Designing an antibody Fv against a GTP-binding protein

The target, a GTP-binding protein or one domain of it: MHIEHHPLISEFPEHRAAIHALKLSDAHFNRLAGEFEKLDKAITRAENGEEHLGDLALEVLKKQRLSLKDQLWDSLQKVVPN

The starting Fv, numbered sequentially along each chain: VH: QVQLVQSGAEVKKPGSSVKVSCKASGYFFSLSEIHWVRQAPGQGLEWIGYIDPFDGKIEYNQKFKDKATITADESTNTAYMELSSLRSEDTAVYYCARYLFLRYYWGQGTLVTVSS VL: DIQMTQSPSTLSASVGDRVTITCSASSSINYVHWYQQKPGKAPKLLIYTTSKLASGVPARFSGSGSGTEFTLTISSLQPDDFATYYCHQDYNKRWTFGQGTKVEVK

Predicted starting complex, target first:
Amino acid sequence: MHIEHHPLISEFPEHRAAIHALKLSDAHFNRLAGEFEKLDKAITRAENGEEHLGDLALEVLKKQRLSLKDQLWDSLQKVVPN
Amino acid sequence: QVQLVQSGAEVKKPGSSVKVSCKASGYFFSLSEIHWVRQAPGQGLEWIGYIDPFDGKIEYNQKFKDKATITADESTNTAYMELSSLRSEDTAVYYCARYLFLRYYWGQGTLVTVSS
Amino acid sequence: DIQMTQSPSTLSASVGDRVTITCSASSSINYVHWYQQKPGKAPKLLIYTTSKLASGVPARFSGSGSGTEFTLTISSLQPDDFATYYCHQDYNKRWTFGQGTKVEVK
């Protein structure tokens, strides 16, 4: 089964406008967002059986995805309203 | 482990071309950016361009736009850089460098010598 | 593209000295990376994202800075540290390097 999704907006749906604005105005944020999307697609392919990936390698990808999510959140919370 | 292994040294005549390979070990080739950098004898580091194997995006330093052609083959985890119309001033060590998980990993370098 | 200017170009120092190398960007950037290079070898990553040590890099190396000014510091120079050092910016995936700083024996 192949699953398509939009992981960054899905993780922070209430902040869609801030995400779009930061991707345009902050090159570092835009870079991290792109890396997050790549990781999520690679994980999804492995979990759907579309790519062969060992358990240890998949865990490495999941840890990196979580790290990127936290960094993206750090940037978002600096610009979102109280 | 993340390693990059480049093809061996080349000696070329002016006007010819050369294709340097850069093979990435391990997983995650499509998650990487592969950059190419040259270093002429006794000189600093000079960026040539990159390819992102995930979506095929390629960008070049304007200085090298008509000199270098960067490609990648996901099936072999290998990036390539071809230099055309070689001149003596293209004599340098050419490095590939891999961006993966916020880190940069470098190949060992490939010496390209252009002489008559 | 963003220009990176290192200072000094050459630095003479003795084992045990505190060494400071600076890098100035032509416009504001988020961070820099620092490399060490010895003759005949590829550049080795020392510091990434301004201040984070790469794996296996001794704690005597540190980095700091923001905006347009960045610094690499070696707190107590060791014999293995005589080398050339480069700063590197990767803003928008387009790279430039400082011209290099050669740290040599006094």
């Amino acid at each position: 089964m192949h699953i398509e999704h939009h992981p960054l907006i899905s993780e922070f749906p209430e902040h869609r406008a801030a995400i779009h604005a930061l991707k345009l105005s902050d090159a570092h944020f835009n870079r991290l967002a792109g890396e997050f999307e790549k990781l999520d697609k690679a994980i999804t392919r492995a979990e759907n059986g579309e790519e062969h990936l060992g358990d240890l390698a998949l865990e490495v990808l999941k840890k990196q995805r979580l790290s990127l999510k936290d960094q993206l959140w750090d940037s978002l919370q600096k610009v979102v309203p109280n | 482990q993340v390693q990059l292994v480049q093809s061996g040294a080349e000696v070329k005549k002016p006007g010819s071309s050369v294709k340097v390979s850069c093979k990435a070990s391990g997983y995650f080739f499509s998650l990487s950016e592969i950059h190419w950098v040259r270093q002429a004898p006794g000189q600093g580091l000079e960026w040539i361009g990159y390819i992102d194997p995930f979506d095929g995006k390629i960008e070049y330093n304007q200085k090298f736009k008509d000199k270098a052609t960067i490609t990648a083959d996901e099936s072999t985890n290998t990036a390539y850089m071809e230099l055309s119309s070689l001149r003596s001033e293209d004599t340098a060590v050419y490095y590939c460098a891999r961006y993966l998980f916020l880190r940069y990993y470098w190949g060992q370098g490939t010496l390209v010598t252009v002489s008559s | 593209d963003i220009q990176m200017t290192q200072s000094p170009s050459t630095l003479s120092a003795s084992v045990g000295d505190r060494v400071t190398i600076t890098c100035s960007a032509s416009s504001s950037i988020n961070y820099v990376h620092w490399y060490q290079q010895k003759p005949g070898k590829a550049p080795k990553l020392l510091i990434y994202t301004t201040s984070k040590l790469a794996s296996g890099v001794p704690a005597r190396f540190s980095g700091s800075g923001s905006g347009t000014e960045f610094t690499l510091t070696i707190s107590s120079l060791q014999p293995d540290d005589f080398a050339t050092y480069y700063c590197h910016q990767d803003y928008n995936k387009r790279w430039t390097f400082g011209q290099g700083t050669k740290v040599e024996v006094k």

All structures and binding effects here are computed predictions, with nothing measured.

Does light-chain Y31H sacrifice binding strength? No, predicted strength improves, and this candidate becomes the working design. The CDR-L1 tyrosine grazes target R31, while the histidine grazes target H28. The benefit may lie elsewhere: heavy-chain F101 and L102 gain nonpolar contacts with target V60 and L68 respectively, although light-chain D90 loses its salt bridge to target R31.

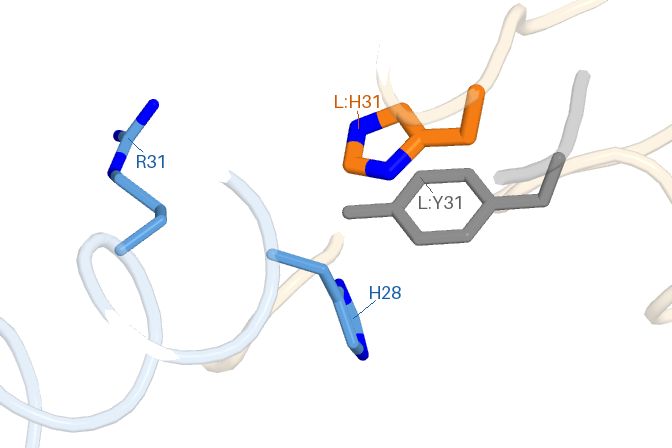
Light-chain Y31H near target H28 and R31, with the old side chain gray, the new one orange and target residues blue. The close-ups each come from a single predicted structure, whose polar contacts are dashed; the description keeps to bonds found in a majority of the models.

How does heavy-chain F101L affect binding? Very unfavourably: predicted binding suffers badly. In CDR-H3, the phenylalanine lies against target V60, L61 and Q64, whereas leucine keeps only L61. Leucine is also hydrophobic, so the loss probably reflects the broad ring's size and shape. F101 stays.

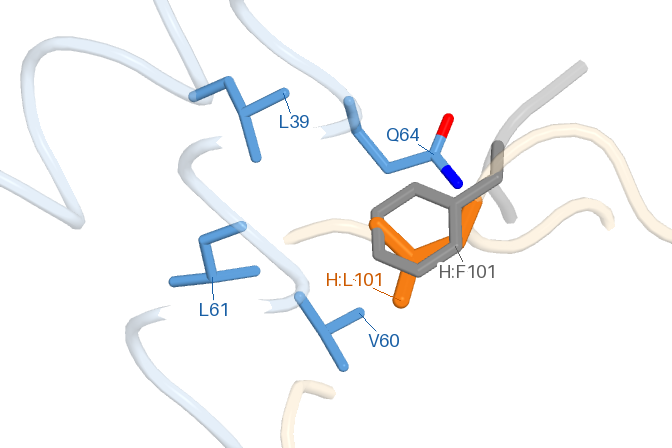
Heavy-chain F101L with target L39, V60, L61 and Q64.

Does the candidate with heavy-chain Y99H and light-chain Y91H bind less or more avidly than the working design? More avidly, by prediction, and both substitutions carry forward. In CDR-H3, histidine keeps the tyrosine's contacts with target R31 and E35 and adds a hydrogen bond to R31. In CDR-L3, either ring rests on target A27. A compact polar ring plausibly suits the charged pair, but neither substitution is tested alone.

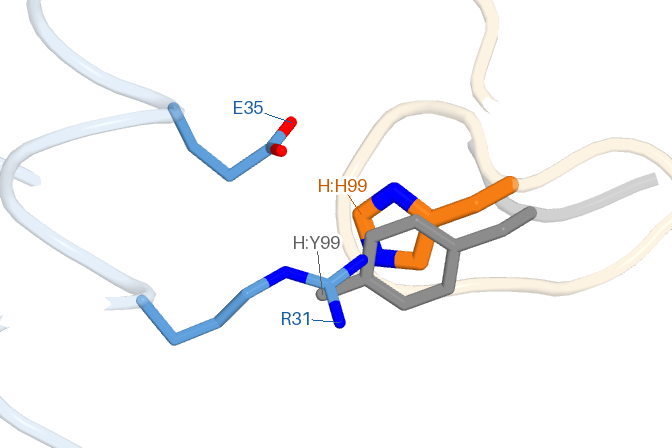
Heavy-chain Y99H with target R31 and E35.

Does combining heavy-chain Y27K/F101N with light-chain N30S/K93R cost binding strength? Yes, a great deal in the model, and the candidate is dropped. Heavy-chain K27 gives up the tyrosine's contacts with target A57, V60 and L61, and N101 retains only Q64. Light-chain S30 merely skims target H28, while R93 puts positive charge near target R31 and K38. Lost hydrophobic contact is a likely cause, though the blame cannot be divided.

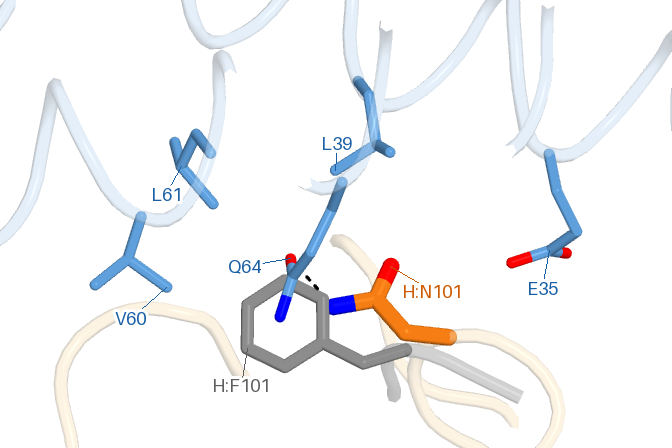
Heavy-chain F101N with target E35, L39, V60, L61 and Q64.

What is the effect of light-chain N30Q/K93E? Strongly unfavourable: computed binding falls sharply, so neither is kept. Glutamine replaces packing against target H28 with hydrogen bonds to D26 and the H28 backbone. Glutamate removes a like-charge pairing with target K38 and forms a salt bridge with R31. These attractive contacts do not explain the result, though heavy-chain L31 does lose touch with target A42 and L61.

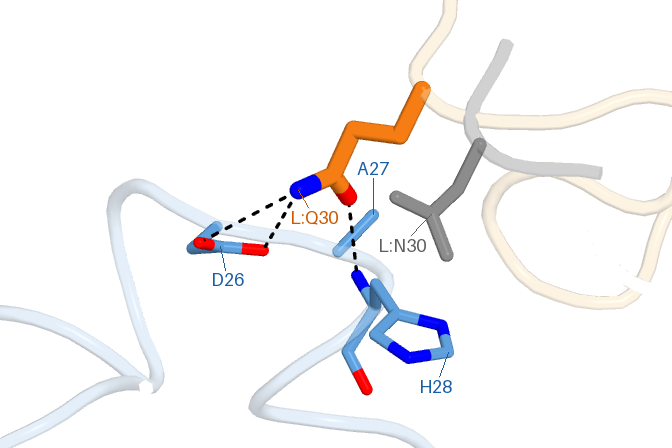
Light-chain N30Q with target D26, A27 and H28.

Is binding less or more avid with heavy-chain F28Y/L31S/H99Y/L102Q? Far less avid, the model predicts, and the working design stands. In CDR-H1, F28 covers target A42, A46, E51 and L53, but tyrosine finds no stable contact. Serine only brushes target K38, where leucine also reaches L39, A42 and L61. Heavy-chain Y99 hydrogen-bonds to target E35 instead of R31, and Q102 adds a bond to target Q71. The new bonds apparently cannot repay the lost nonpolar packing.

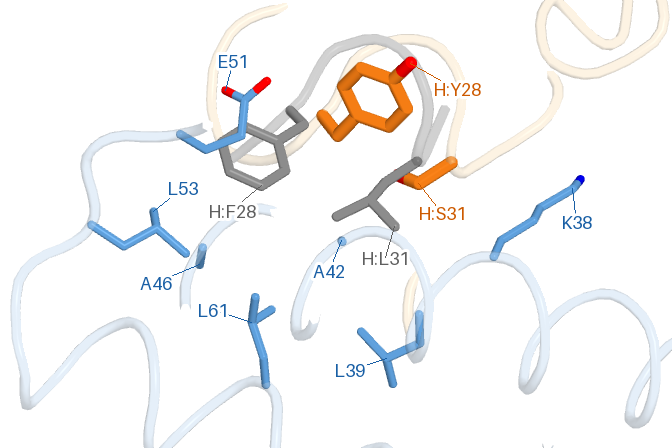
Heavy-chain F28Y/L31S with target K38, L39, A42, A46, E51, L53 and L61.

Does heavy-chain Y27M/S30L/F54W/R103Y give up binding strength? Yes, the predicted loss is large, and none is retained. Methionine leaves the tyrosine's partners, target A57, V60 and L61, for the loop at E51, H52 and L53. In CDR-H2, tryptophan meets target K38 and K41 just as phenylalanine does. Heavy-chain L30 and Y103 find no lasting partner, and L31 loses target L39 and L61. The added hydrophobic groups seem to buy little.

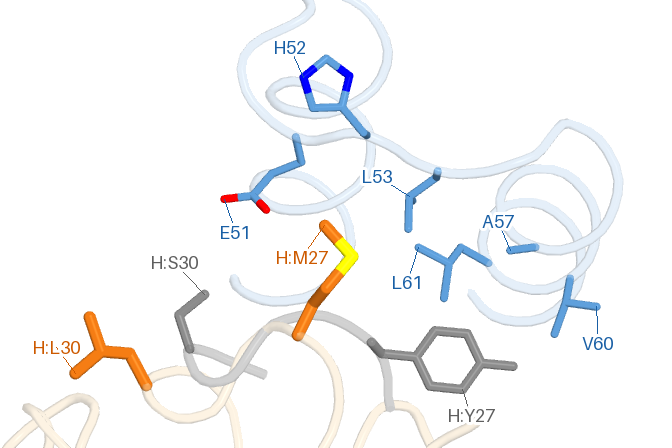
Heavy-chain Y27M/S30L with target E51, H52, L53, A57, V60 and L61.

How would you characterise heavy-chain Y27K together with light-chain N30S/H31Y/H91Y? Favourable: predicted binding improves, and this becomes the working design, with both light-chain tyrosines restored. The pose shifts. Heavy-chain K27 leaves the tyrosine's nonpolar patch to lie against target E51 and hydrogen-bond to the H52 backbone, a reasonable place for a positive charge. Light-chain S30 hydrogen-bonds to target H28, where asparagine only packs. Light-chain Y31 trades a glancing H28 contact for a hydrogen bond to target R31, and Y91 moves from target A27 to H28, bonding through backbone.

Heavy-chain F101 also gains target K38 and L39. Heavy-chain Y27K and light-chain N30S appeared earlier in a much poorer candidate lacking that ring, so their value may depend on their company.

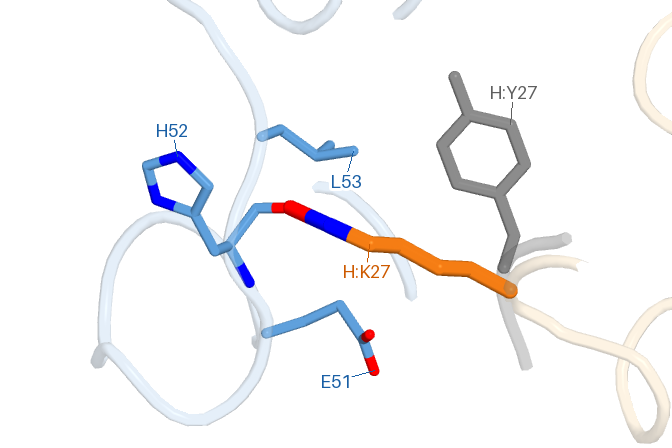
Heavy-chain Y27K with target E51, H52 and L53, the old binder laid onto the new pose.

Does the light-chain N92R candidate bind less or more avidly? Less avidly in the prediction, so N92 remains. Both side chains rest on target A27, but light-chain Y31, D90 and Y91 lose hydrogen bonds to target R31 or H28. A long, positive side chain near the target's own arginine may unsettle that network.

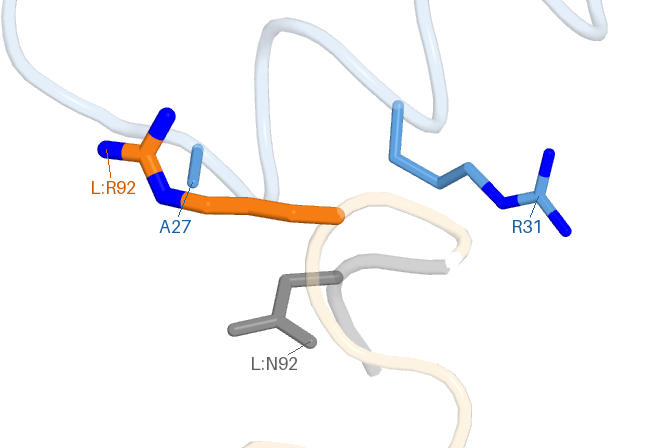
Light-chain N92R with target A27 and R31.

Is strength sacrificed by heavy-chain L31M/F101R plus light-chain Y31E/Y91Q? Yes, heavily, according to the model, and the candidate is discarded. The pose shifts, and heavy-chain R101 exchanges packing on target K38, L39, A42 and L61 for hydrogen bonding with E35 and Q64. Heavy-chain M31 loses target A42 and the backbone bond to K38. Light-chain E31 forms a salt bridge with target R31 but approaches acidic D26, while Q91 loses its hold on target H28. Polar contacts again seem a poor replacement for nonpolar ones.

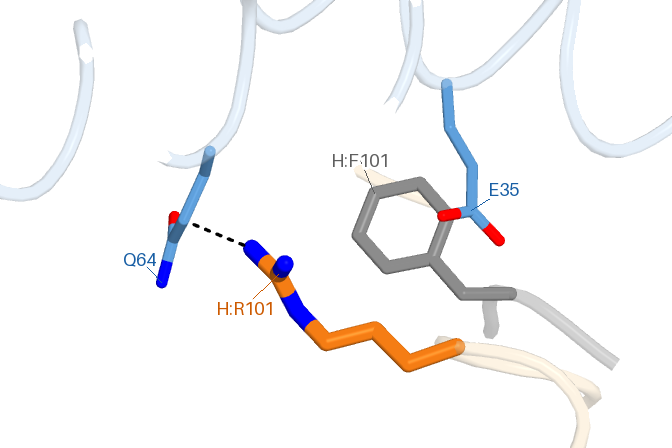
Heavy-chain F101R with target E35 and Q64, the old binder laid onto the new pose.

What does heavy-chain F101L do to the present working design? It is unfavourable: predicted binding suffers, though less than before, and phenylalanine stays. Leucine preserves the contacts with target K38, L39, A42 and L61 but loses a backbone hydrogen bond to Q64. The ring may both fill the site better and position the loop.

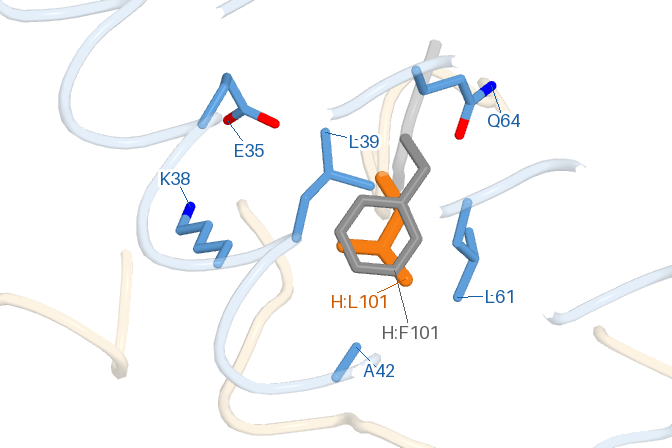
Heavy-chain F101L with target E35, K38, L39, A42, L61 and Q64.

Does heavy-chain F54L/L102G make binding less or more avid? Much less, by prediction, and both are set aside. Beforehand, F54 lies along target E37 and K38, and L102 just reaches target Q64. The candidate has no reliable pose, so its contacts are unknown. Losing a flat ring or making CDR-H3 more flexible could each matter.

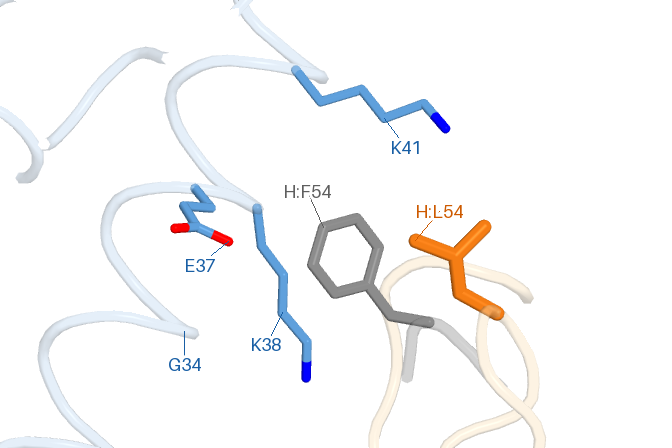
Heavy-chain F54L with target G34, E37, K38 and K41, the candidate laid onto the earlier pose.

Does heavy-chain L31E/L102T sacrifice strength? Yes, predicted strength drops steeply, and both leucines stay. The model again cannot place the antibody with confidence. Heavy-chain L31 normally nestles against target K38 and A42, where a charge may be costly despite the nearby lysine. The threonine, replacing a faint contact with target Q64, could also contribute.

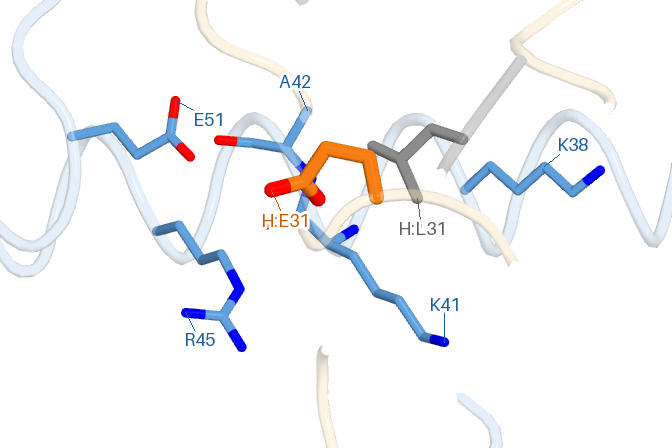
Heavy-chain L31E with target K38, K41, A42, R45 and E51.

What effect does heavy-chain F101I with light-chain Y91Q have? A very unfavourable one: modelled binding suffers greatly, and the working design is unchanged. Isoleucine keeps target L39 and L61 but loses K38, A42 and Q64. Glutamine still touches target H28, without the backbone hydrogen bond. Either lost ring could be responsible.

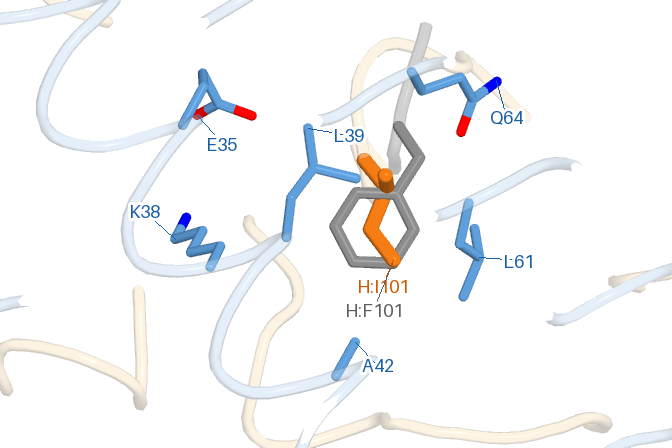
Heavy-chain F101I with target E35, K38, L39, A42, L61 and Q64.

Does the heavy-chain F101P candidate bind less or more avidly? Far less avidly, as computed, and it is not kept. Proline touches target E35 and L39, giving up K38, A42, L61 and Q64. It is small, constrains the loop and lacks a backbone NH, any of which could spoil the fit.

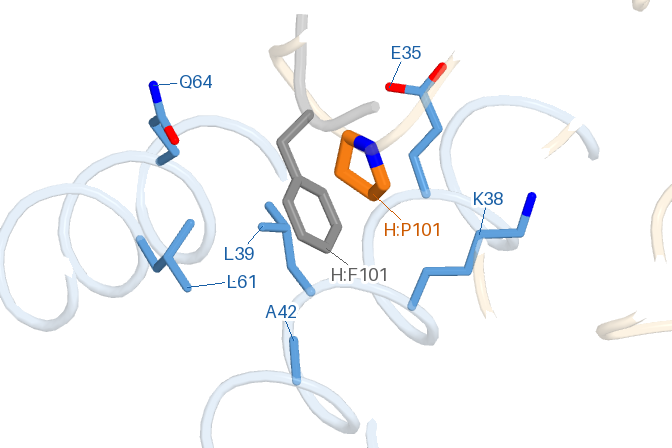
Heavy-chain F101P with target E35, K38, L39, A42, L61 and Q64.

The best design overall carries heavy-chain Y27K/Y99H and light-chain N30S. It has a confidently modelled interface and is predicted to bind far better than the starting Fv.

Its sequence: VH: QVQLVQSGAEVKKPGSSVKVSCKASGKFFSLSEIHWVRQAPGQGLEWIGYIDPFDGKIEYNQKFKDKATITADESTNTAYMELSSLRSEDTAVYYCARHLFLRYYWGQGTLVTVSS VL: DIQMTQSPSTLSASVGDRVTITCSASSSISYVHWYQQKPGKAPKLLIYTTSKLASGVPARFSGSGSGTEFTLTISSLQPDDFATYYCHQDYNKRWTFGQGTKVEVK

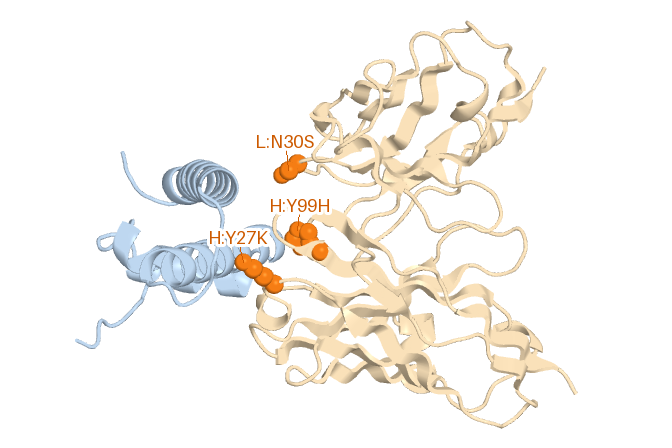
The final complex, with the target pale blue, the binder pale orange and side chains that differ from the start as orange spheres.

What does this target want from a binder? The predictions most clearly favor phenylalanine at heavy-chain 101, against target K38, L39, A42 and L61, since every candidate replacing it fares worse. They also favor nonpolar heavy-chain F28, L31, F54 and L102, although that evidence comes from combined substitutions. Around the edge, heavy-chain K27 meets the target's E51 loop, and heavy-chain D52 pairs with target K38. Heavy-chain H99 is retained but has no steady contact in the final pose.

On the light chain, the predictions favor hydrogen bonding to target H28 and R31 through small S30, aromatic Y31 and Y91, and acidic D90. They disfavor arginine at light-chain 92, shrinking the central ring, and trading nonpolar packing for extra hydrogen bonds or salt bridges.